# Nanobody variants against an FeS cluster biogenesis domain-containing protein

Target, an FeS cluster biogenesis domain-containing protein: MSADTTTEQITSDGIVLTDAAALKVKALLAAEGREDLTLRVAVQPGGCSGLRYQLFFDDRSLDGDVTKDFNGVGVVTDRMSSPYLGGATIDFVDTIEKQGFTIDNPNAGSSCACGDSFS

Starting nanobody, numbered sequentially along the chain: QLQLVESGGGLVQAGGSMRLSCAASGTSYIYAAGWHRQAPGKQRELVARILFGRTYYDDSVKGRFTISRDNTKNTVYLQMNSLKVEDTAVYYCAAAIYVLLDDEENLPYWGQGTQVTVSS

Backbone model:
């Protein structure tokens, strides 16, 4: 029986690492001999552009870390970032032209004319 | 927190070889690293890069330069063979730890540079 709560819809879904991203991370870390690493996600509020993400490999454990495992790949976020990442999906793009991770976050928004900031 | 320290530069005769090193501290893993160079009066240009285990080389150095890394030391190397006078430049190590695609806010970190001078 749920009581009315204060908006925290983002905590129940958690962050997701796609099968493609998990496989890529696992293969990369095995080839590099660094299976000790986790994938850390941090988010900060932006000035006029909304949310800014940092995604990187990390071997630290910090107080308040939230960890989720995807087939042996640990995804870690800090206590301050975790509320912004509910329902977010991390994927990996591996094409001839581009290689890297993306994040799709349904909670992200923009309150300014941010399209102009990239010129 | 991420610091890059280059070493190995100096004076070398044309046709010779030299190995540059770039030691990284303050991070657990560097997914992308590279070497850039800047000759006097020229813009800094990419020489070689490792990105997710794949290498890239500028056409001017292909077959002569080899980028590599030691994963246990977070150290990146540039082996330079068959050096030419036009390879004379300040060589800068660059490294990135943030892995998001197309995010210009995740700019690389730069070392201070090391001079390579190739005499004829």
């Amino acid at each position: 029986m749920s009581a009315d709560t204060t908006t925290e819809q983002i905590t129940s879904d958690g962050i997701v690492l796609t099968d493609a991203a998990a496989l890529k991370v696992k293969a990369l870390l095995a080839a590099e001999g660094r299976e000790d690493l986790t994938l850390r996600v941090a988010v900060q509020p932006g000035g006029c552009s909304g949310l800014r993400y940092q995604l990187f490999f990390d071997d630290r454990s910090l107080d308040g870390d939230v960890t989720k495992d995807f087939n042996g790949v640990g995804v870690v976020t800090d206590r301050m970032s975790s509320p912004y990442l509910g329902g977010a999906t991390i994927d990996f793009v591996d094409t001839i032209e581009k290689q890297g991770f993306t994040i799709d976050n349904p909670n992200a928004g923009s309150s300014c004319a941010c399209g102009d900031s990239f010129s | 927190q991420l610091q890059l320290v280059e070493s190995g530069g100096g004076l070398v005769q044309a046709g010779g070889s030299m190995r540059l090193s770039c030691a990284a501290s303050g991070t657990s893993y560097i997914y992308a690293a590279g070497w850039h160079r800047q000759a006097p009066g020229k813009q800094r240009e990419l020489v070689a890069r490792i990105l997710f285990g794949r290498t890239y080389y500028d056409d001017s150095v292909k077959g002569r330069f080899t980028i590599s890394r030691d994963n246990t030391k977070n150290t990146v190397y540039l082996q330079m063979n068959s050096l030419k006078v036009e390879d004379t430049a300040v060589y800068y190590c660059a490294a990135a730890i943030y892995v998001l695609l197309d995010d210009e806010e995740n700019l690389p970190y730069w070392g201070q540079g090391t001079q390579v001078t190739v005499s004829s």

All structures and binding outcomes here are computed predictions, not measurements.

## The CDR3 and CDR1 contacts

What is V99F, in the nanobody's CDR3, likely to do to binding?

Likely diminish it. In the starting design, which is the first incumbent, Val99 forms backbone hydrogen bonds with target Leu55 and Phe101 and nestles against both and Phe57. The variant cannot be placed reliably, suggesting that a ring is too bulky for this hydrophobic spot.

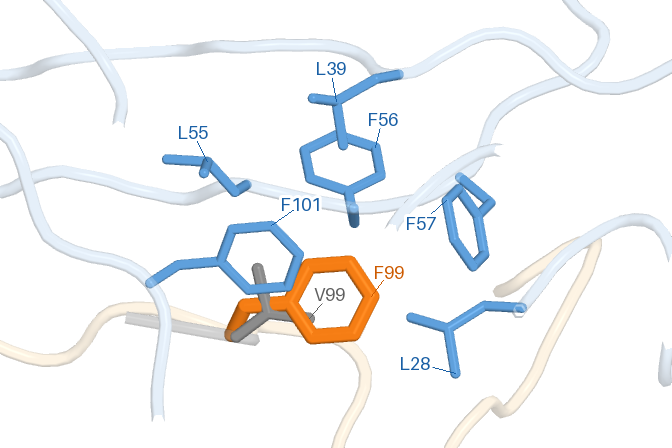
V99F, with the old side chain gray, the new one orange, and target residues including Leu55, Phe57 and Phe101 blue. Here and below, any dashes link polar atoms that lie close in one sampled model; the text follows the consensus of the predictions, so the two can differ.

Should the variant combining Y29H, R54H and N106S be considered a downgrade from the incumbent?

Yes, a predicted downgrade. In the incumbent, CDR1's Tyr29 lies against target Glu32, Leu37 and Phe57, CDR2's Arg54 rests on target Gln99, and CDR3's Asn106 has no lasting partner. The variant has no dependable pose, and this comparison cannot separate the three effects.

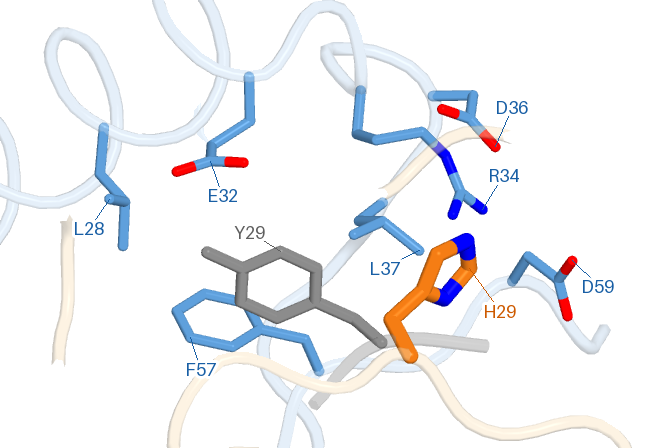
Y29H, overlaid on the incumbent's pose, near target Glu32, Leu37 and Phe57.

Does Y29H alone make a stronger binder than the incumbent, or a weaker one?

A weaker one, by prediction, and again its placement is uncertain. Histidine is smaller and more polar than tyrosine, so it probably covers target Leu37 and Phe57 less well.

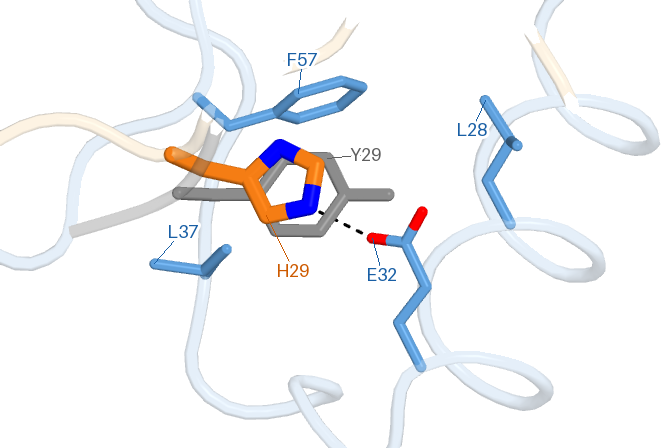
Y29H beside target Leu28, Glu32, Leu37 and Phe57.

What is S28E, in CDR1, likely to do to binding?

Likely diminish it sharply. Binder Ser28 makes a backbone hydrogen bond to target Arg34 and also bonds to target Asp59. Glutamate yields no trustworthy pose, plausibly because it brings extra length and a negative charge next to that aspartate.

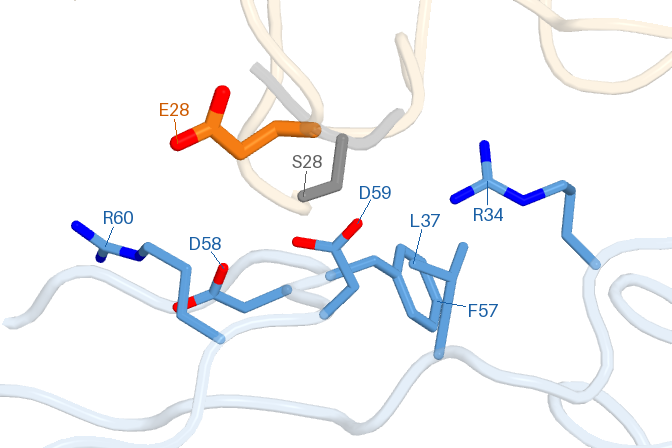
S28E, overlaid on the incumbent's pose, near target Arg34, Asp58 and Asp59.

Is S28D, with the shorter acid, a downgrade from the incumbent?

Yes, a large predicted downgrade, with no reliable placement. Both acids fare badly in place of serine, which points to repulsion from target Asp59 and perhaps Asp58.

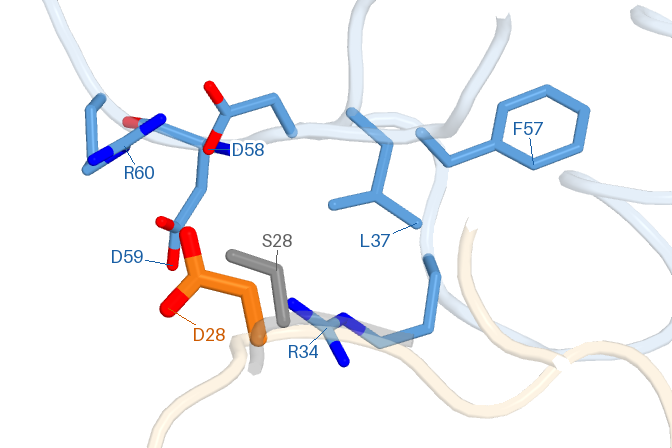
S28D, overlaid on the incumbent's pose, near target Arg34, Asp58 and Asp59.

## CDR3 along the target's strands

Which better describes the Y98F variant: stronger than the incumbent, or weaker?

Weaker, as modelled. Binder Tyr98 lies on target Gln54 and Phe56. In a shifted pose, Phe98 sits among target Leu28, Leu39, Leu55, Phe56, Phe57 and Phe101, while binder Ser28 loses its hydrogen bonds. Without its hydroxyl, the ring seems to find oilier surroundings at CDR1's expense.

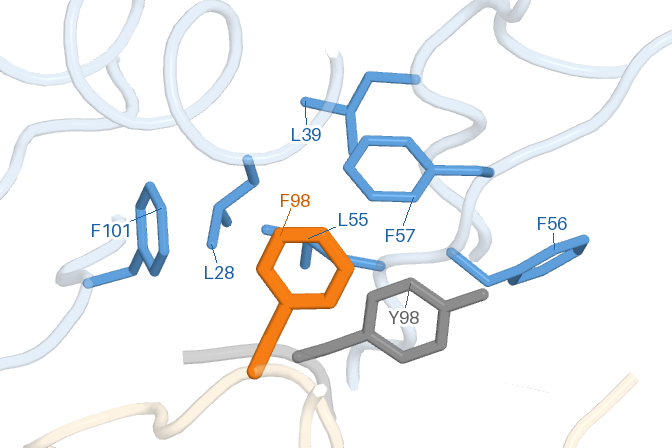
Y98F, with the old binder overlaid on the new pose, among target Leu55, Phe56, Phe57 and Phe101.

How is L100W likely to affect binding?

It likely weakens it. Binder Leu100 meets target Tyr53, Leu55, Thr102 and Ile103. Tryptophan keeps these partners and adds target Phe101, Gly115 and Asp116, but the pose moves and binder Phe52 leaves target Phe92, Gln99 and Gly100. Making room for the large ring may cost more than it gains.

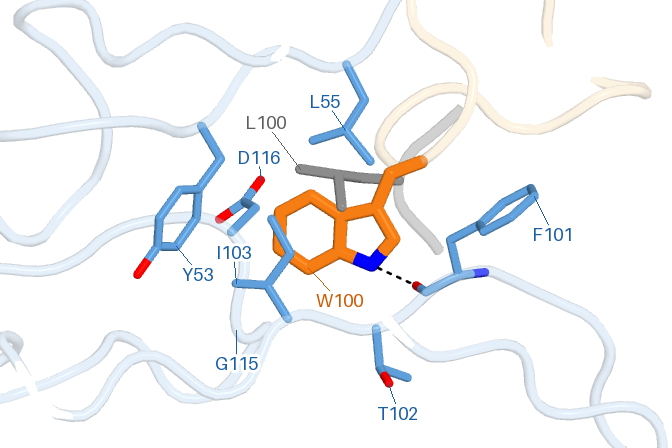
L100W among target Tyr53, Leu55, Ile103 and Asp116.

Should V99Q count as a downgrade?

Yes, a severe one in the prediction, and no convincing pose emerges. Glutamine would put a polar amide where valine meets target Leu55, Phe57 and Phe101, probably with nothing to satisfy its hydrogen bonds.

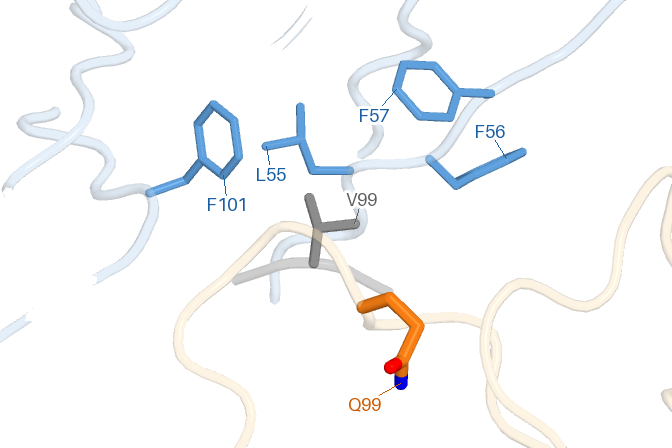
V99Q beside target Leu55, Phe56, Phe57 and Phe101.

## The loops facing target Asp59 and Phe57

Is the S28A variant a stronger binder than the incumbent, or a weaker one?

It is expected to be weaker. Alanine only grazes target Arg34 and Asp59, where serine forms hydrogen bonds. Small size is apparently not enough without the hydroxyl.

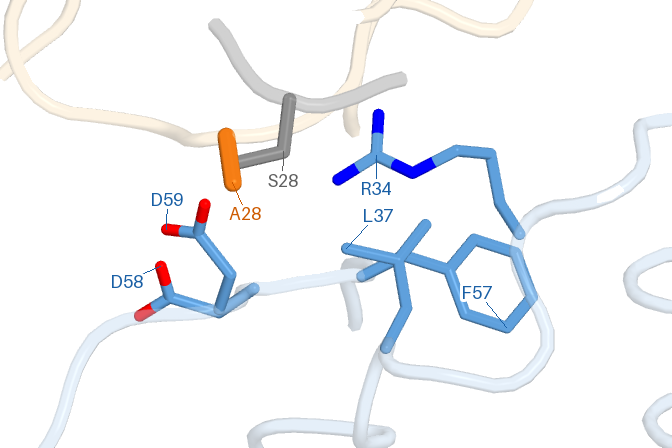
S28A near target Arg34, Leu37 and Asp59.

What are S28T, I97V and E105D together likely to do to binding?

Likely diminish it. Binder Thr28 holds none of serine's contacts. In CDR3, Val97 brushes target Leu55 and Phe56 as isoleucine does, and Asp105 keeps the salt bridge to target Arg52 but loses glutamate's packing against it. The lost CDR1 bonds are a plausible cause, though no substitution is isolated.

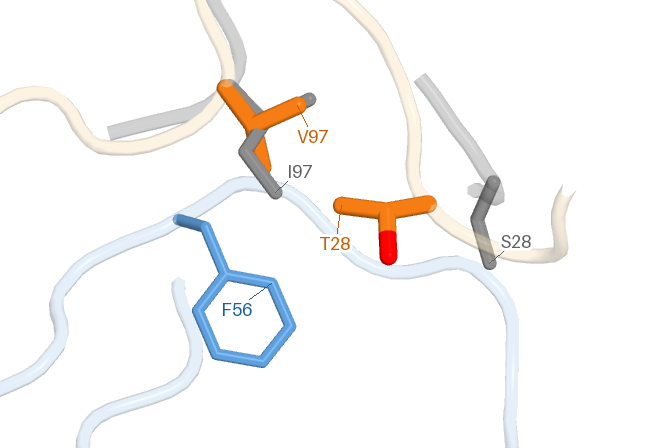
S28T and I97V, with the old binder overlaid on the new pose and target Phe56 drawn.

Is the combination of V99I, L101N and N106D, all in CDR3, a downgrade?

No, it is computed as essentially a lateral move, so the incumbent stays. In a shifted pose, Ile99 keeps valine's packing and adds target Phe56. Binder Leu101 lies against target Val93, Lys98, Gly100 and Thr102 and pairs with target Phe101's backbone, whereas Asn101 only skims target Asp116. Binder position 106 stays unengaged. Gains and losses may cancel.

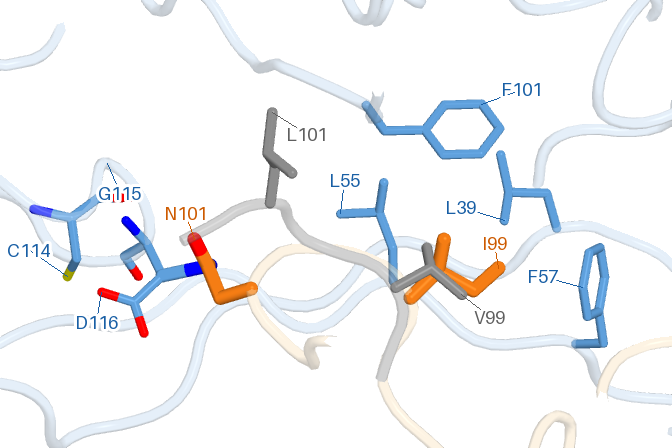
V99I and L101N near target Leu55, Phe57, Phe101 and Asp116.

Which better describes the Y29F variant: a stronger binder or a weaker one?

A stronger one, by prediction, and it becomes the incumbent. Phe29 keeps tyrosine's contacts with target Glu32, Leu37 and Phe57 and adds target Leu28, Leu29 and Arg34, although binder Phe52 gives up some packing. Losing the hydroxyl probably lets the ring settle against the leucines of the target's helix, which also fits the result with polar histidine.

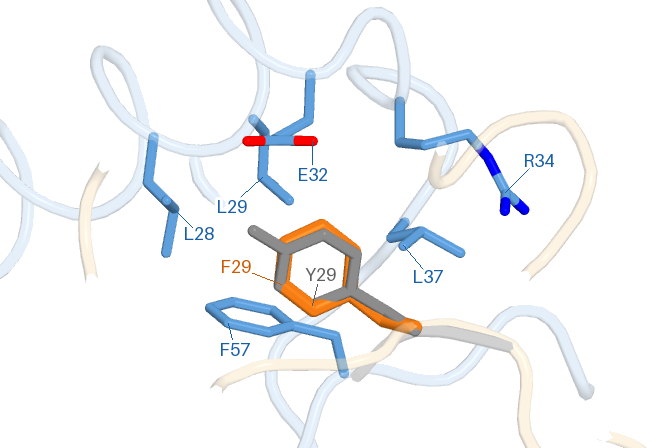
Y29F among target Leu28, Leu29, Leu37 and Phe57.

What is S28R likely to do to this incumbent's binding?

Likely reduce it. Arginine might seem suited to target Asp59, yet it finds no stable contact to replace serine's bonds, and binder Phe29 slips off target Leu29. The site appears to need a short, well-placed hydrogen-bonding group more than an opposite charge.

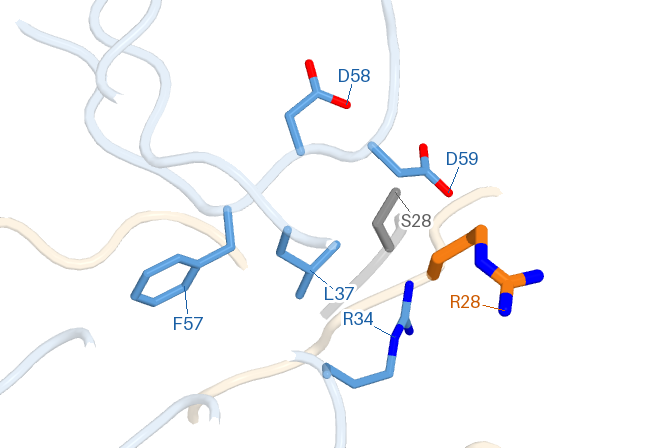
S28R near target Arg34, Asp58 and Asp59.

Should V99I on its own be considered a downgrade?

No, a predicted upgrade, and it joins Y29F in the incumbent. Like valine, Ile99 touches target Leu55, Phe57 and Phe101. It keeps the backbone bond to Leu55 but not to Phe101, and binder Tyr98 gains a hydrogen bond to target Gln54. One extra carbon may fill the site better without phenylalanine's bulk.

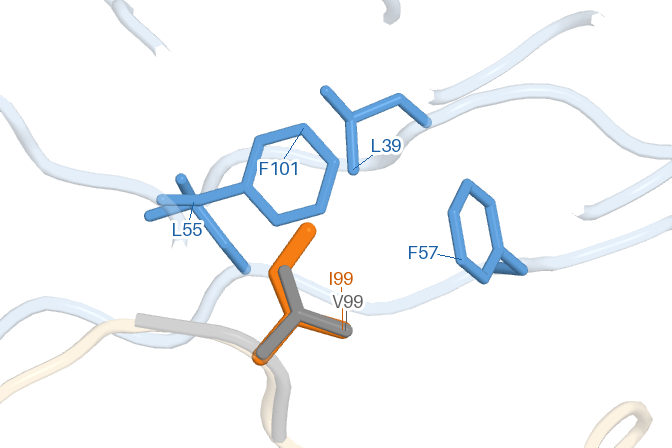
V99I among target Leu39, Leu55, Phe57 and Phe101.

## Across the three CDRs

Do A33V, E104T and P108V together make a stronger binder or a weaker one?

A much weaker one, as computed. None of these positions, 33 in CDR1 and the others in CDR3, holds a lasting target contact before or after. Binder Ser28 loses its bond to target Asp59, and framework Asn71 its bond to target Arg34, while binder Arg54 gains a salt bridge to target Asp94. Direct contacts do not explain the drop; altered loop shape might.

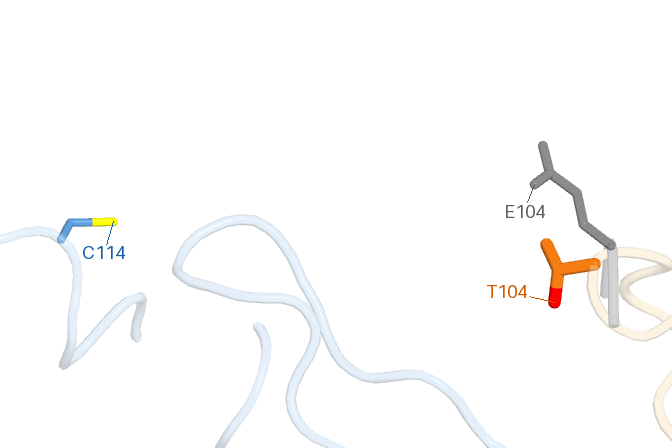
E104T with target Cys114.

What is F29Y likely to do to binding?

Likely diminish it greatly. Restoring tyrosine gives up the packing on target Leu28, Leu29 and Arg34, and binder Ser28 and Asn71 both lose their backbone bonds to Arg34. This supports the view that a hydroxyl keeps the ring from seating fully.

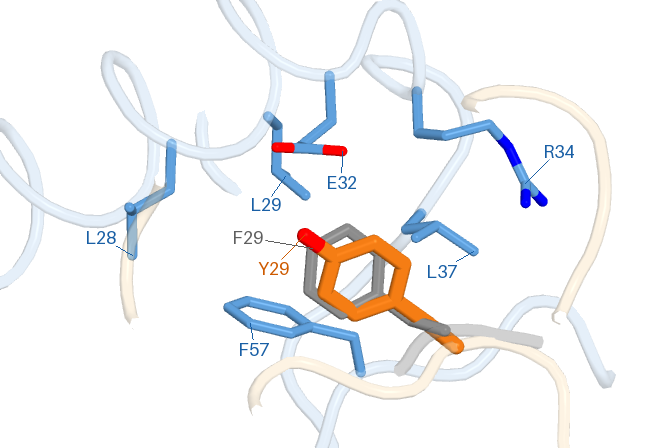
F29Y among target Leu28, Leu29, Arg34 and Phe57.

Is the variant with F52A, G53S and Y98N a downgrade from the incumbent?

No, a predicted upgrade, and all three substitutions are kept. In CDR2, Phe52 lies on target Lys24, Leu28, Phe92 and Phe101, whereas Ala52 only grazes Leu28; Ser53 just reaches Lys24, where glycine has no partner. In CDR3, Asn98 gives up tyrosine's packing, retains a hydrogen bond to target Gln54 and adds bonds to the backbone of target Tyr53 and Leu55.

The pose shifts, bringing binder Ile97 onto target Phe56 and costing binder Leu101 its backbone pairing and some packing. A short amide plausibly suits the target's strand, but the credit cannot be divided among the three.

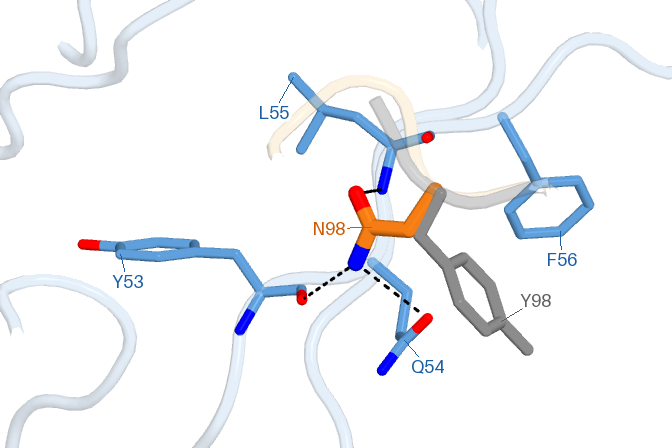
Y98N beside target Tyr53, Gln54, Leu55 and Phe56.

## The whole interface

The best design carries Y29F, F52A, G53S, Y98N and V99I. It is predicted to bind far better than the start, with a confidently modelled interface.

Its sequence: QLQLVESGGGLVQAGGSMRLSCAASGTSFIYAAGWHRQAPGKQRELVARILASRTYYDDSVKGRFTISRDNTKNTVYLQMNSLKVEDTAVYYCAAAINILLDDEENLPYWGQGTQVTVSS

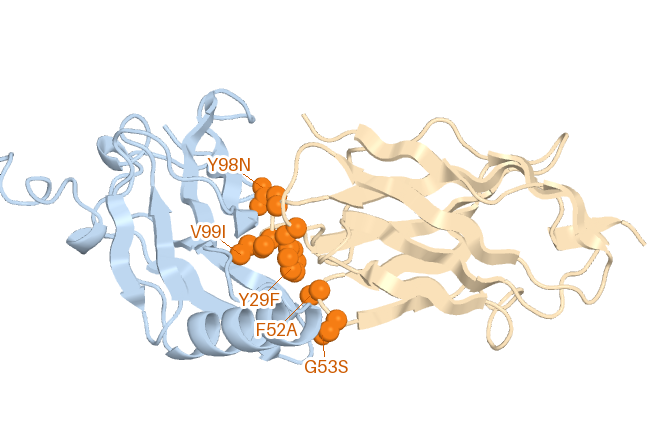
The final complex, with the target pale blue, the binder pale orange and side chains that differ from the start as orange spheres.

What does this target want from a binder?

The predictions favor well-sized hydrophobic side chains at the core: Phe29 against target Leu28, Leu29, Leu37 and Phe57; Ile99 against target Leu39, Leu55, Phe57 and Phe101; and Leu100 alongside. Around them they favor short polar groups, with Ser28 bonding to target Arg34 and Asp59, and Asn98 to target Tyr53, Gln54 and Leu55, though Asn98 is tested only with Ala52 and Ser53. In the final model, binder Tyr31 also covers target Leu28 and Phe101, binder Arg54 bonds to target Gln99, and framework Arg69 and Asn71 engage target Glu32.

On the binder, the predictions disfavor replacing Ser28, above all with an acid, as well as a polar ring at 29, phenylalanine at 98 or 99, glutamine at 99 and tryptophan at 100. They also counsel care with loop residues that never touch the target, and with added packing that displaces contacts elsewhere.